# Side-chain swaps in a minibinder against a VOC family protein

The target is a VOC family protein from Bacteroidota.

Target sequence: MEKKNYQLGQFVWADYATEQAEALKEFYKEVAGWKEHPIAMKDDAGDYQDYAMLTADNEAAGGVCHRRGVNSKIPSQWIMYIYAPDVDERLEKVLALGGKFIHGSKGKDDKYSFVIVEDPAGAVFGIGRME

Starting binder sequence: SREEELAKKEVEIPAPLYMMFFRLLLQFQKEMSKKLSDRGIKHTYKKESWPFGGLLFDEVNFYRGDKLLVAITLSMDEYGEIEEEIEYFN

Modelled complex:
């Protein structure tokens, strides 16, 4: 299988955690012509589905997911993610330059797999290492 | 029992990780579709996802009529570590 070669700063993904995931995945199917691929999820309240969305040509489009379980604290808006091999280093730069930390998740090595941050003007985006 | 504990385990994989995981499944799907088509093999496929033991499984199976030809299964843990398996059938 071929490996993906991401470059530092490349936009690599977008997703949208929402309280209205079922209605909004249908909205985007109509507006953008997307198709859905259910992702089987489970939290303490039970089983549910998040949605990986595709274009008609089966290219990944974005994620529409519930604000449940580990995704309950993700800000409810489209969040674009840039690639960085060392997320902790990028977070330090964000903070030093007047940005803010919102949320993050750590990998096995106790370093961030991704963070969600604000730039100094309040725009929300993500930084992830895609491992 | 251990099986009961595993069946109850929550999926603790955040959305950015499992969305990228899905993109990998799509890449496998496209590569396999091309291999089958290049050999003149007509096929359909079906994708499915399920949780077990805290892992997320995502799978694409290829068919000729009702006959299973190839199964591609990926799994991801809460750290984003991925396992891949491709099985061919007669």
């Amino acid at each position: 299988m071929e490996k993906k070669n991401y470059q530092l700063g490349q936009f690599v993904w977008a997703d949208y955690a929402t309280e209205q995931a079922e209605a909004l995945k249908e909205f985007y199917k109509e507006v953008a012509g997307w198709k859905e691929h259910p992702i089987a999820m489970k939290d303490d309240a039970g089983d549910y589905q998040d949605y990986a969305m595709l274009t008609a040509d089966n290219e990944a489009a974005g994620g529409v997911c519930h604000r449940r379980g580990v995704n309950s604290k993700i800000p409810s808006q489209w969040i674009m993610y840039i690639y960085a091999p060392d997320v902790d280093e990028r977070l330090e730069k964000v903070l030093a330059l007047g940005g803010k930390f919102i949320h993050g998740s750590k990998g096995k090595d106790d370093k961030y797999s991704f963070v969600i941050v604000e730039d100094p003007a309040g725009a929300v985006f993500g930084i992830g290492r895609m491992e | 029992s251990r099986e009961e504990e595993l069946a109850k385990k929550e999926v603790e994989i955040p959305a950015p990780l499992y969305m990228m995981f899905f993109r990998l499944l799509l890449q496998f799907q496209k590569e396999m579709s091309k291999k089958l088509s290049d050999r003149g093999i007509k096929h359909t496929y079906k994708k499915e996802s399920w949780p077990f033991g805290g892992l997320l499984f995502d799978e694409v199976n290829f068919y000729r009529g009702d006959k299973l030809l190839v199964a591609i299964t990926l799994s991801m843990d809460e750290y984003g570590e991925i396992e891949e398996e491709i099985e061919y059938f007669n």

Every structure and binding change here is a computed prediction, not a measurement.

## Tyrosine 18 to asparagine

Predicted affinity falls far below that of the starting design, our first reference. The binder's Tyr18, on helix 2, lies against target Ile39, Met41 and Asp50 and hydrogen-bonds to Asp50 and Asn71. Asparagine keeps only the Ile39 contact. Lost contacts may not be the whole explanation: a short amide beside hydrophobic residues could also be costly because it sheds water without finding a partner. We keep tyrosine.

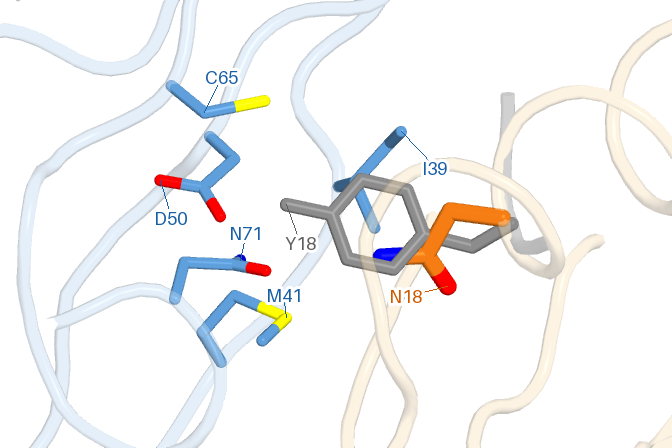
Tyrosine 18 (gray) to asparagine (orange), with target Ile39, Met41, Asp50, Cys65 and Asn71 in blue. Each close-up shows one of several predicted models, with close polar atoms joined by dashes; the text follows the consensus of the predictions, so the two can differ.

## Lysine 47 to isoleucine

This swap seems to help binding in the model. Both side chains rest against target His37 from strand 1. Nearby, the binder's hydrogen bond to His37 passes from Asp58 to Ser49, and binder Leu56 shifts from target Ile39 to Met41. A beta-branched residue suits a strand and may offer the histidine ring a firmer surface than flexible lysine does. This variant becomes the reference.

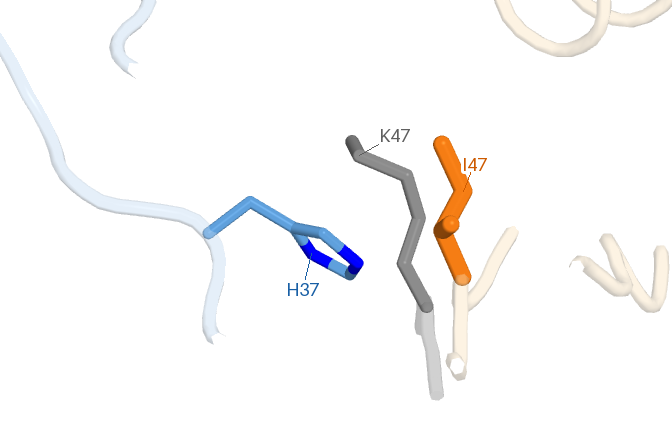
Lysine 47 to isoleucine, beside target His37.

## Glutamate 12 to glycine and arginine 23 to isoleucine

Together these swaps appear to diminish predicted affinity. Binder Arg23 lies along target Trp13 and Ala60 and hydrogen-bonds to the Val12 backbone, whereas isoleucine reaches only Trp13. In the binder's loop, glycine gives up most of the contact with target Val70. Either the shorter reach or a looser loop could be responsible, and neither swap is kept.

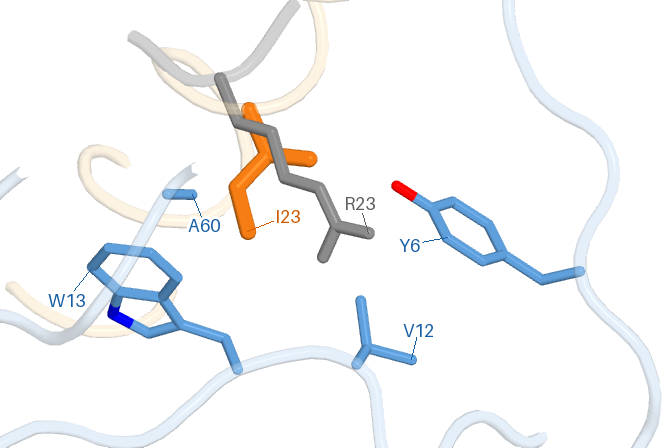
Arginine 23 to isoleucine, with target Tyr6, Val12, Trp13 and Ala60.

## Lysine 8 to arginine and lysine 30 to proline

Modelled binding is far worse than the reference's, and the binder can no longer be placed reliably. Its Lys8 only grazes target Lys42 in the reference, but its Lys30 forms a salt bridge with target Glu59 and a hydrogen bond to the Asn58 backbone. Proline can replace neither interaction and tends to break helices, making it the likelier culprit, though it is not tested alone.

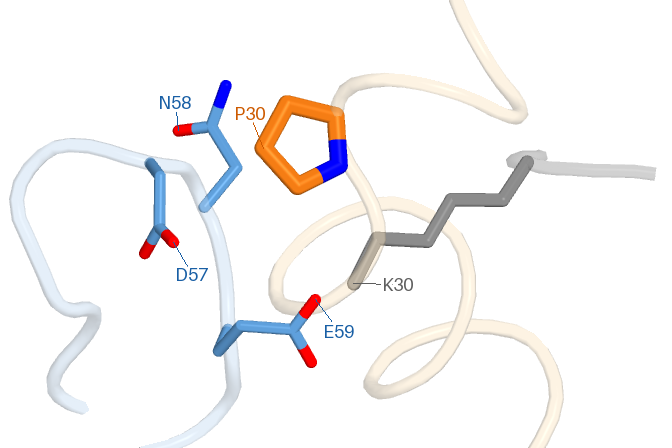
Lysine 30 to proline, overlaid on the reference pose, near target Asp57, Asn58 and Glu59.

## Valine 11 to tryptophan and phenylalanine 28 to glutamate

Computed affinity drops sharply against the reference. The binder's Trp11 still meets target Met41, but valine's main-chain hydrogen bond with target Lys42 is gone, and binder Glu10 lets go of target Asp44, as though the bulky ring displaces the loop. Binder Glu28 still touches target Met1, offering a charge in place of an aromatic face. Both could contribute.

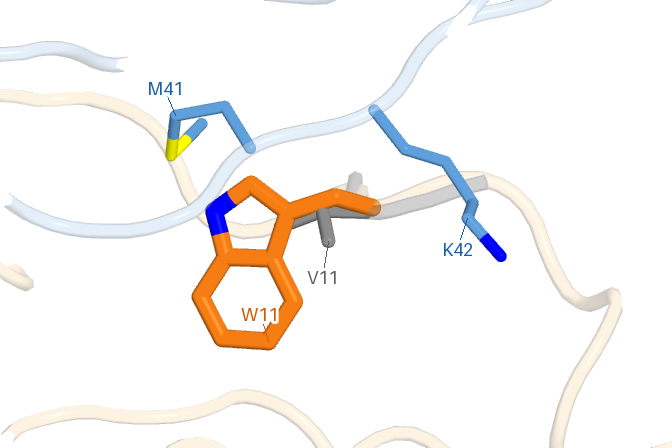
Valine 11 to tryptophan, with target Met41 and Lys42.

## Proline 14 to alanine and glutamate 81 to arginine

This pair looks very harmful to predicted binding. Binder Ala14 keeps proline's contact with target Phe114 but loses Val70. On strand 4, binder Glu81 only brushes target Lys108, while arginine presses a positive charge against that lysine. Repulsion is a plausible cause, although this variant cannot separate the two swaps.

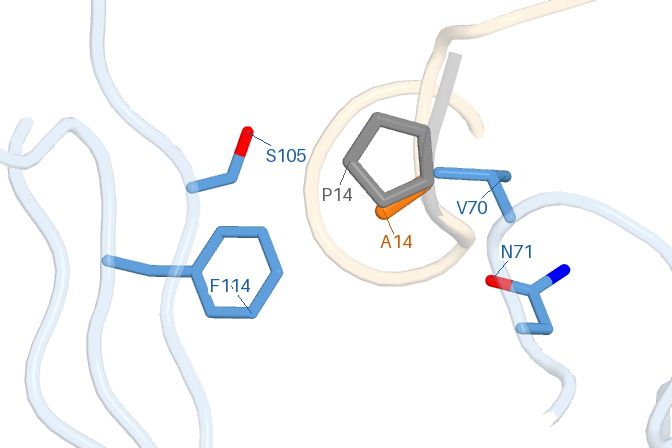
Proline 14 to alanine, with target Val70, Asn71, Ser105 and Phe114.

## Isoleucine 13 to histidine and phenylalanine 28 to tyrosine

These swaps seem to weaken modelled affinity greatly. Binder residue 13 skims target Met41 and Val70 either way, yet nearby binder Glu10 loses its hold on target Asp43 and Asp44. Binder Tyr28 makes no stable contact where phenylalanine rests on target Met1. The added hydroxyl may suit that nonpolar contact poorly, or the disturbed loop may matter more.

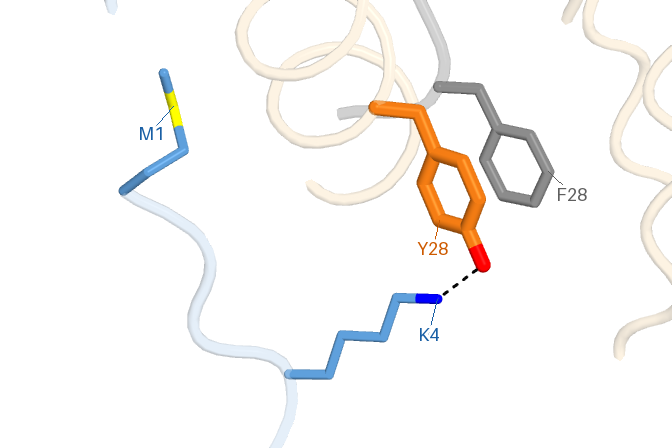
Phenylalanine 28 to tyrosine, with target Met1 and Lys4.

## Glutamine 27 to glutamate and glutamate 31 to glutamine

Binding is predicted to be better than the reference's. Binder Gln27 hardly engages the target, whereas glutamate forms a salt bridge with target Lys4, despite lying near target Glu59. Binder Gln31 keeps the contact with target Met1 and adds packing and a backbone hydrogen bond at Glu2, perhaps approaching that acidic residue more easily without a charge.

Binder Phe28 and Glu84 also pick up target Lys3, and binder Ile86 reaches Met1, so the target's N-terminus looks better held overall. Both swaps join Ile47 in the reference.

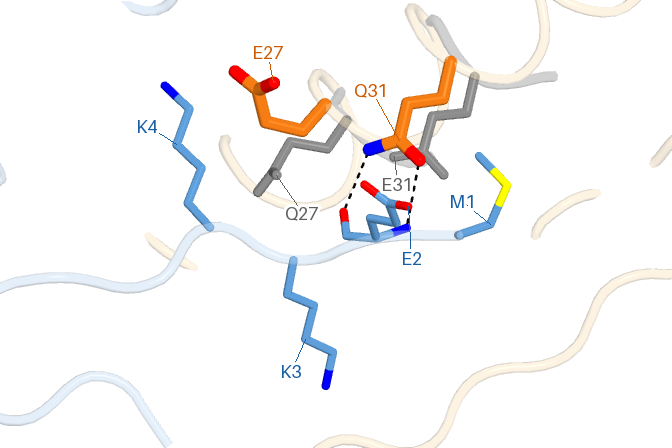
Glutamine 27 to glutamate and glutamate 31 to glutamine, with target Met1, Glu2, Lys3 and Lys4.

## Proline 16 to leucine and methionine 19 to serine

Predicted affinity ends up far below the new reference's. Binder Met19 reaches among target Trp13, Ile39, Tyr51, Ala52 and Gly63. Serine keeps only Trp13 and adds a hydrogen bond to target Asp15, probably poor compensation for vacating a largely hydrophobic pocket. Binder Leu16 retains target Tyr81 and Phe114 and gains Trp13, but gives up proline's rigidity near the start of helix 2, which may also count.

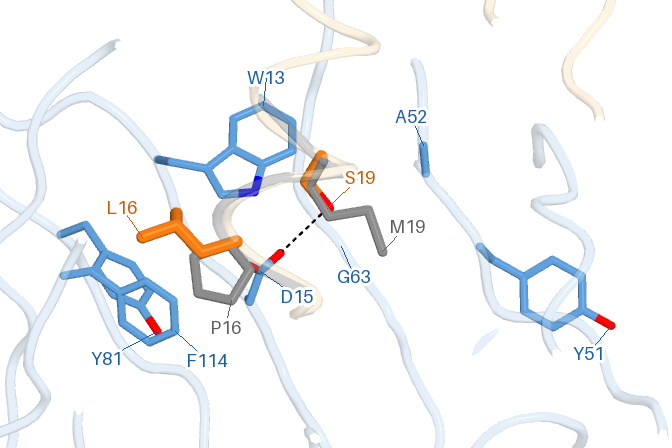
Proline 16 to leucine and methionine 19 to serine, with target Trp13, Asp15, Tyr51, Ala52, Gly63, Tyr81 and Phe114.

## Tyrosine 18 to alanine and leucine 24 to lysine

This combination seems to matter little for computed binding. Binder Ala18 loses tyrosine's hydrogen bonds and most of its packing, and binder Lys24 puts a like charge beside target Lys3, where leucine had rested. In the binder's loop, Glu12 takes over from Glu10 at target Asp43 and Asp44. The contacts do not explain this tolerance, but it suggests that asparagine's earlier penalty involves more than losing the ring. The reference stands.

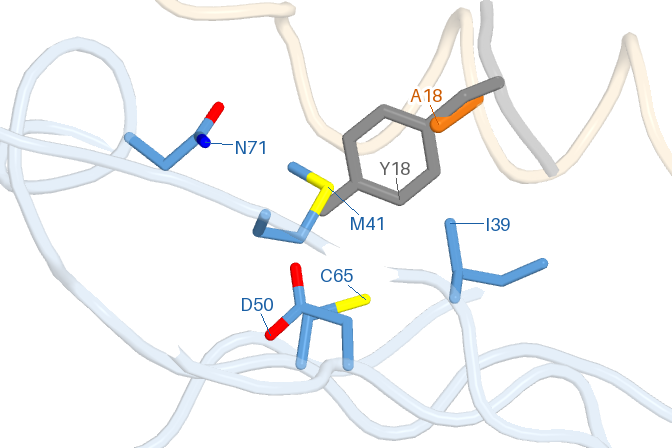
Tyrosine 18 to alanine, with target Ile39, Met41, Asp50, Cys65 and Asn71.

## Serine 49 to phenylalanine and isoleucine 86 to valine

The two swaps appear to cut predicted affinity severely. Binder Phe49 spreads over target His37, Pro38 and Ala40, losing serine's hydrogen bond to His37 and its contact with Ile39. Binder Val11 also parts from target Met41 and Lys42, and binder Tyr18 loses its bond to target Asn71. Since binder residue 86 touches target Met1 either way, I suspect the large ring is shifting the interface.

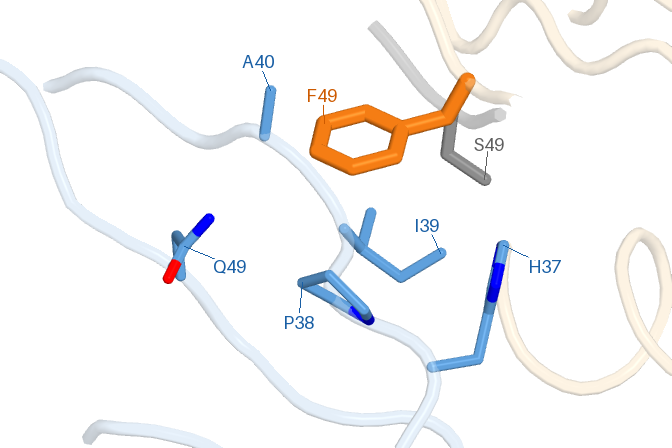
Serine 49 to phenylalanine, with target His37, Pro38, Ile39, Ala40 and Gln49.

## Aspartate 58 to leucine

Modelled binding is on par with the reference's. With Ile47 in place, neither aspartate nor leucine at this strand 2 position contacts the target consistently, which probably explains the indifference. Neighbours adjust, with binder Ser49 moving its hydrogen bond from target His37 to the Ala40 backbone. Aspartate stays.

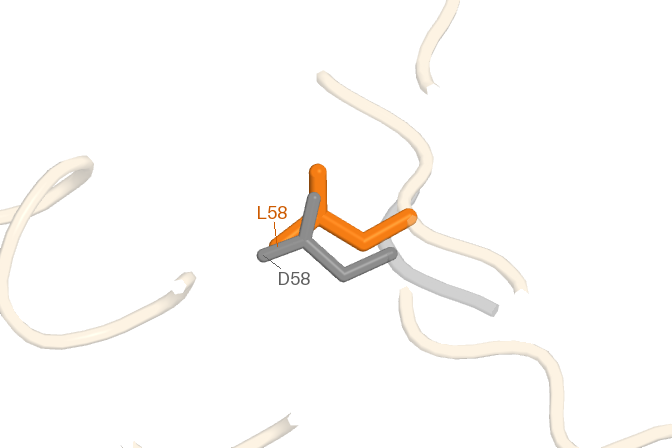
Aspartate 58 to leucine, with no target residue near enough to draw.

## Glutamate 12 to lysine and proline 14 to alanine

This pair seems to enhance predicted affinity. Binder Lys12 settles onto target Val70, which glutamate only grazes, while binder Ala14 again keeps target Phe114 and loses Val70. Lysine may replace the packing that proline supplied, and its charge may suit a loop running near target Asp43 and Asp44.

Alanine is evidently acceptable here, which points toward binder Arg81 in the earlier loss without showing that alanine itself helps. Both swaps enter the reference.

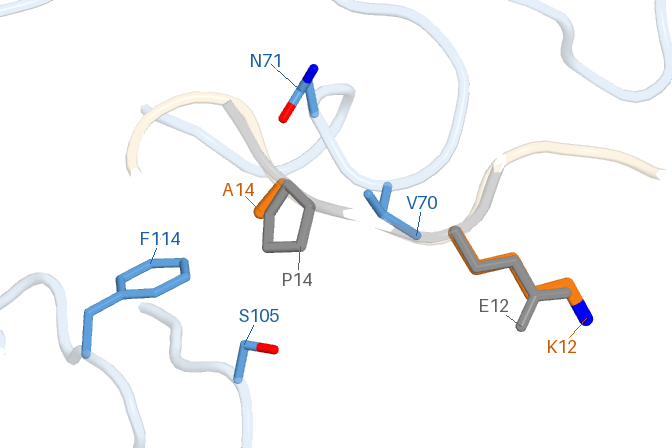
Glutamate 12 to lysine and proline 14 to alanine, with target Val70, Asn71, Ser105 and Phe114.

## Leucine 17 to glutamine and glutamate 27 to tyrosine

Computed affinity is lower than the updated reference's. Binder Tyr27 lies against target Lys3 and Lys4 but cannot form glutamate's salt bridge. The bridges from binder Lys30 to target Glu59 and binder Glu84 to target Lys3 also disappear. Binder Gln17 still meets target Phe114, though a polar amide is probably a poorer partner for that ring than leucine. Either swap could account for the loss.

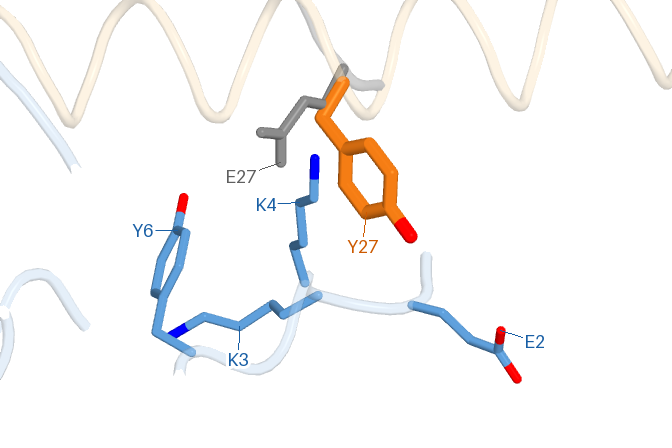
Glutamate 27 to tyrosine, with target Glu2, Lys3, Lys4 and Tyr6.

## Glutamate 27 to leucine

This swap seems not to matter for predicted binding. Leucine contacts target Lys3 and Lys4, while the salt bridges to target Lys4 and Glu59 are lost again. Those two therefore look dispensable, perhaps because nonpolar packing compensates, and are unlikely to explain the previous variant by themselves. We keep glutamate.

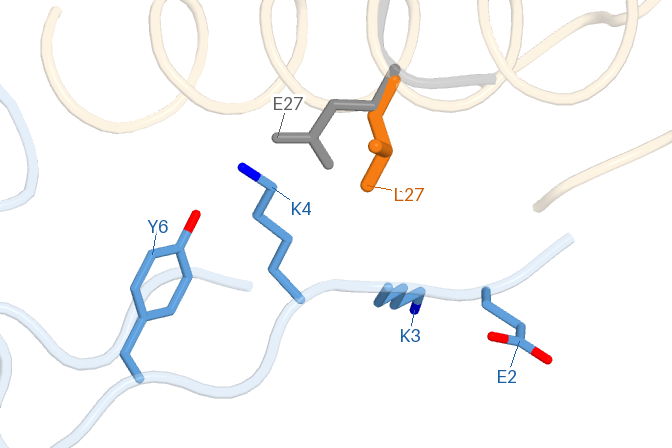
Glutamate 27 to leucine, with target Glu2, Lys3, Lys4 and Tyr6.

## Phenylalanine 28 to aspartate

The swap appears to diminish modelled affinity drastically, leaving no trustworthy placement of the binder. In the reference, binder Phe28 lies against target Met1 and Lys3, and a short carboxylate presumably cannot replace that broad nonpolar face. This variant isolates position 28, and it agrees with the large losses in the pairs containing glutamate or tyrosine there.

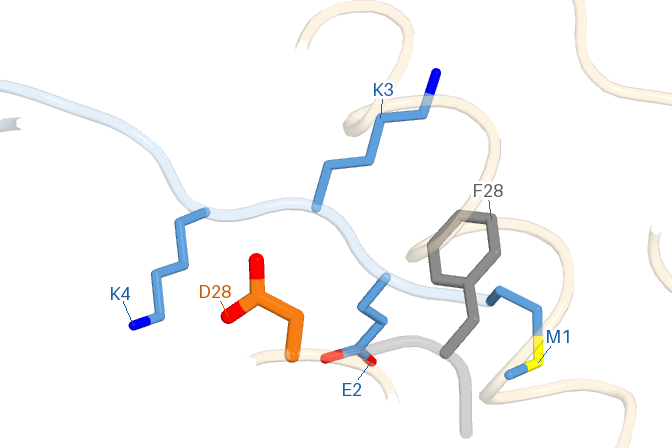
Phenylalanine 28 to aspartate, overlaid on the reference pose, with target Met1, Glu2, Lys3 and Lys4.

## Glutamate 10 to proline and tyrosine 79 to aspartate

Expected binding is about the same as the reference's. Binder Pro10 keeps the contact with target Asp43 and removes a like charge near Asp44, though binder Lys12 slips off target Val70. Binder Asp79 touches target Gly107 and Lys108 just as tyrosine does. These loop positions may be permissive, or small effects may cancel. Neither swap is carried forward.

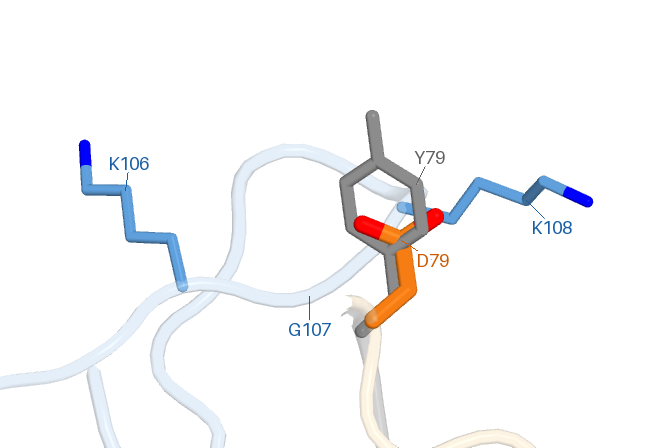
Tyrosine 79 to aspartate, with target Lys106, Gly107 and Lys108.

## The final design and what the target wants

The best design combines glutamate 12 to lysine, proline 14 to alanine, glutamine 27 to glutamate, glutamate 31 to glutamine and lysine 47 to isoleucine. It is predicted to bind far better than the start, with a confidently modelled interface.

Final binder sequence: SREEELAKKEVKIAAPLYMMFFRLLLEFQKQMSKKLSDRGIKHTYKIESWPFGGLLFDEVNFYRGDKLLVAITLSMDEYGEIEEEIEYFN

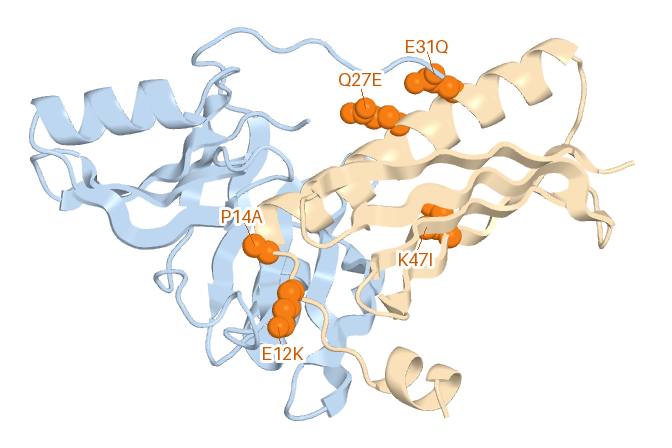
The final complex, with the target pale blue, the binder pale orange and side chains that differ from the start as orange spheres.

The predictions favor an interface built on the binder's helix 2, with phenylalanine at 28 against target Met1 and Lys3. Paired swaps also support keeping Pro16 against target Tyr81 and Phe114, a long hydrophobic Met19 beside target Trp13, and Arg23 reaching the target's Val12 backbone. Glutamine at 31 with glutamate at 27 suits the target's N-terminus, though leucine serves about equally at 27. Position 18 accepts tyrosine, or alanine in one pairing, but not asparagine.

Beside the helix, they favor isoleucine at 47 and a small polar residue at 49 against target His37. In the loop they favor Lys12 with Ala14, and a compact Val11 whose backbone pairs with target Lys42. Binder positions 10, 58 and 79 look more forgiving.

The predictions argue most directly against aspartate at 28 and asparagine at 18. With less certainty, since these swaps come in pairs, they also disfavor proline at 30, bulky rings at 11 or 49, a small polar residue at 19, and a positive charge at 81 facing target Lys108.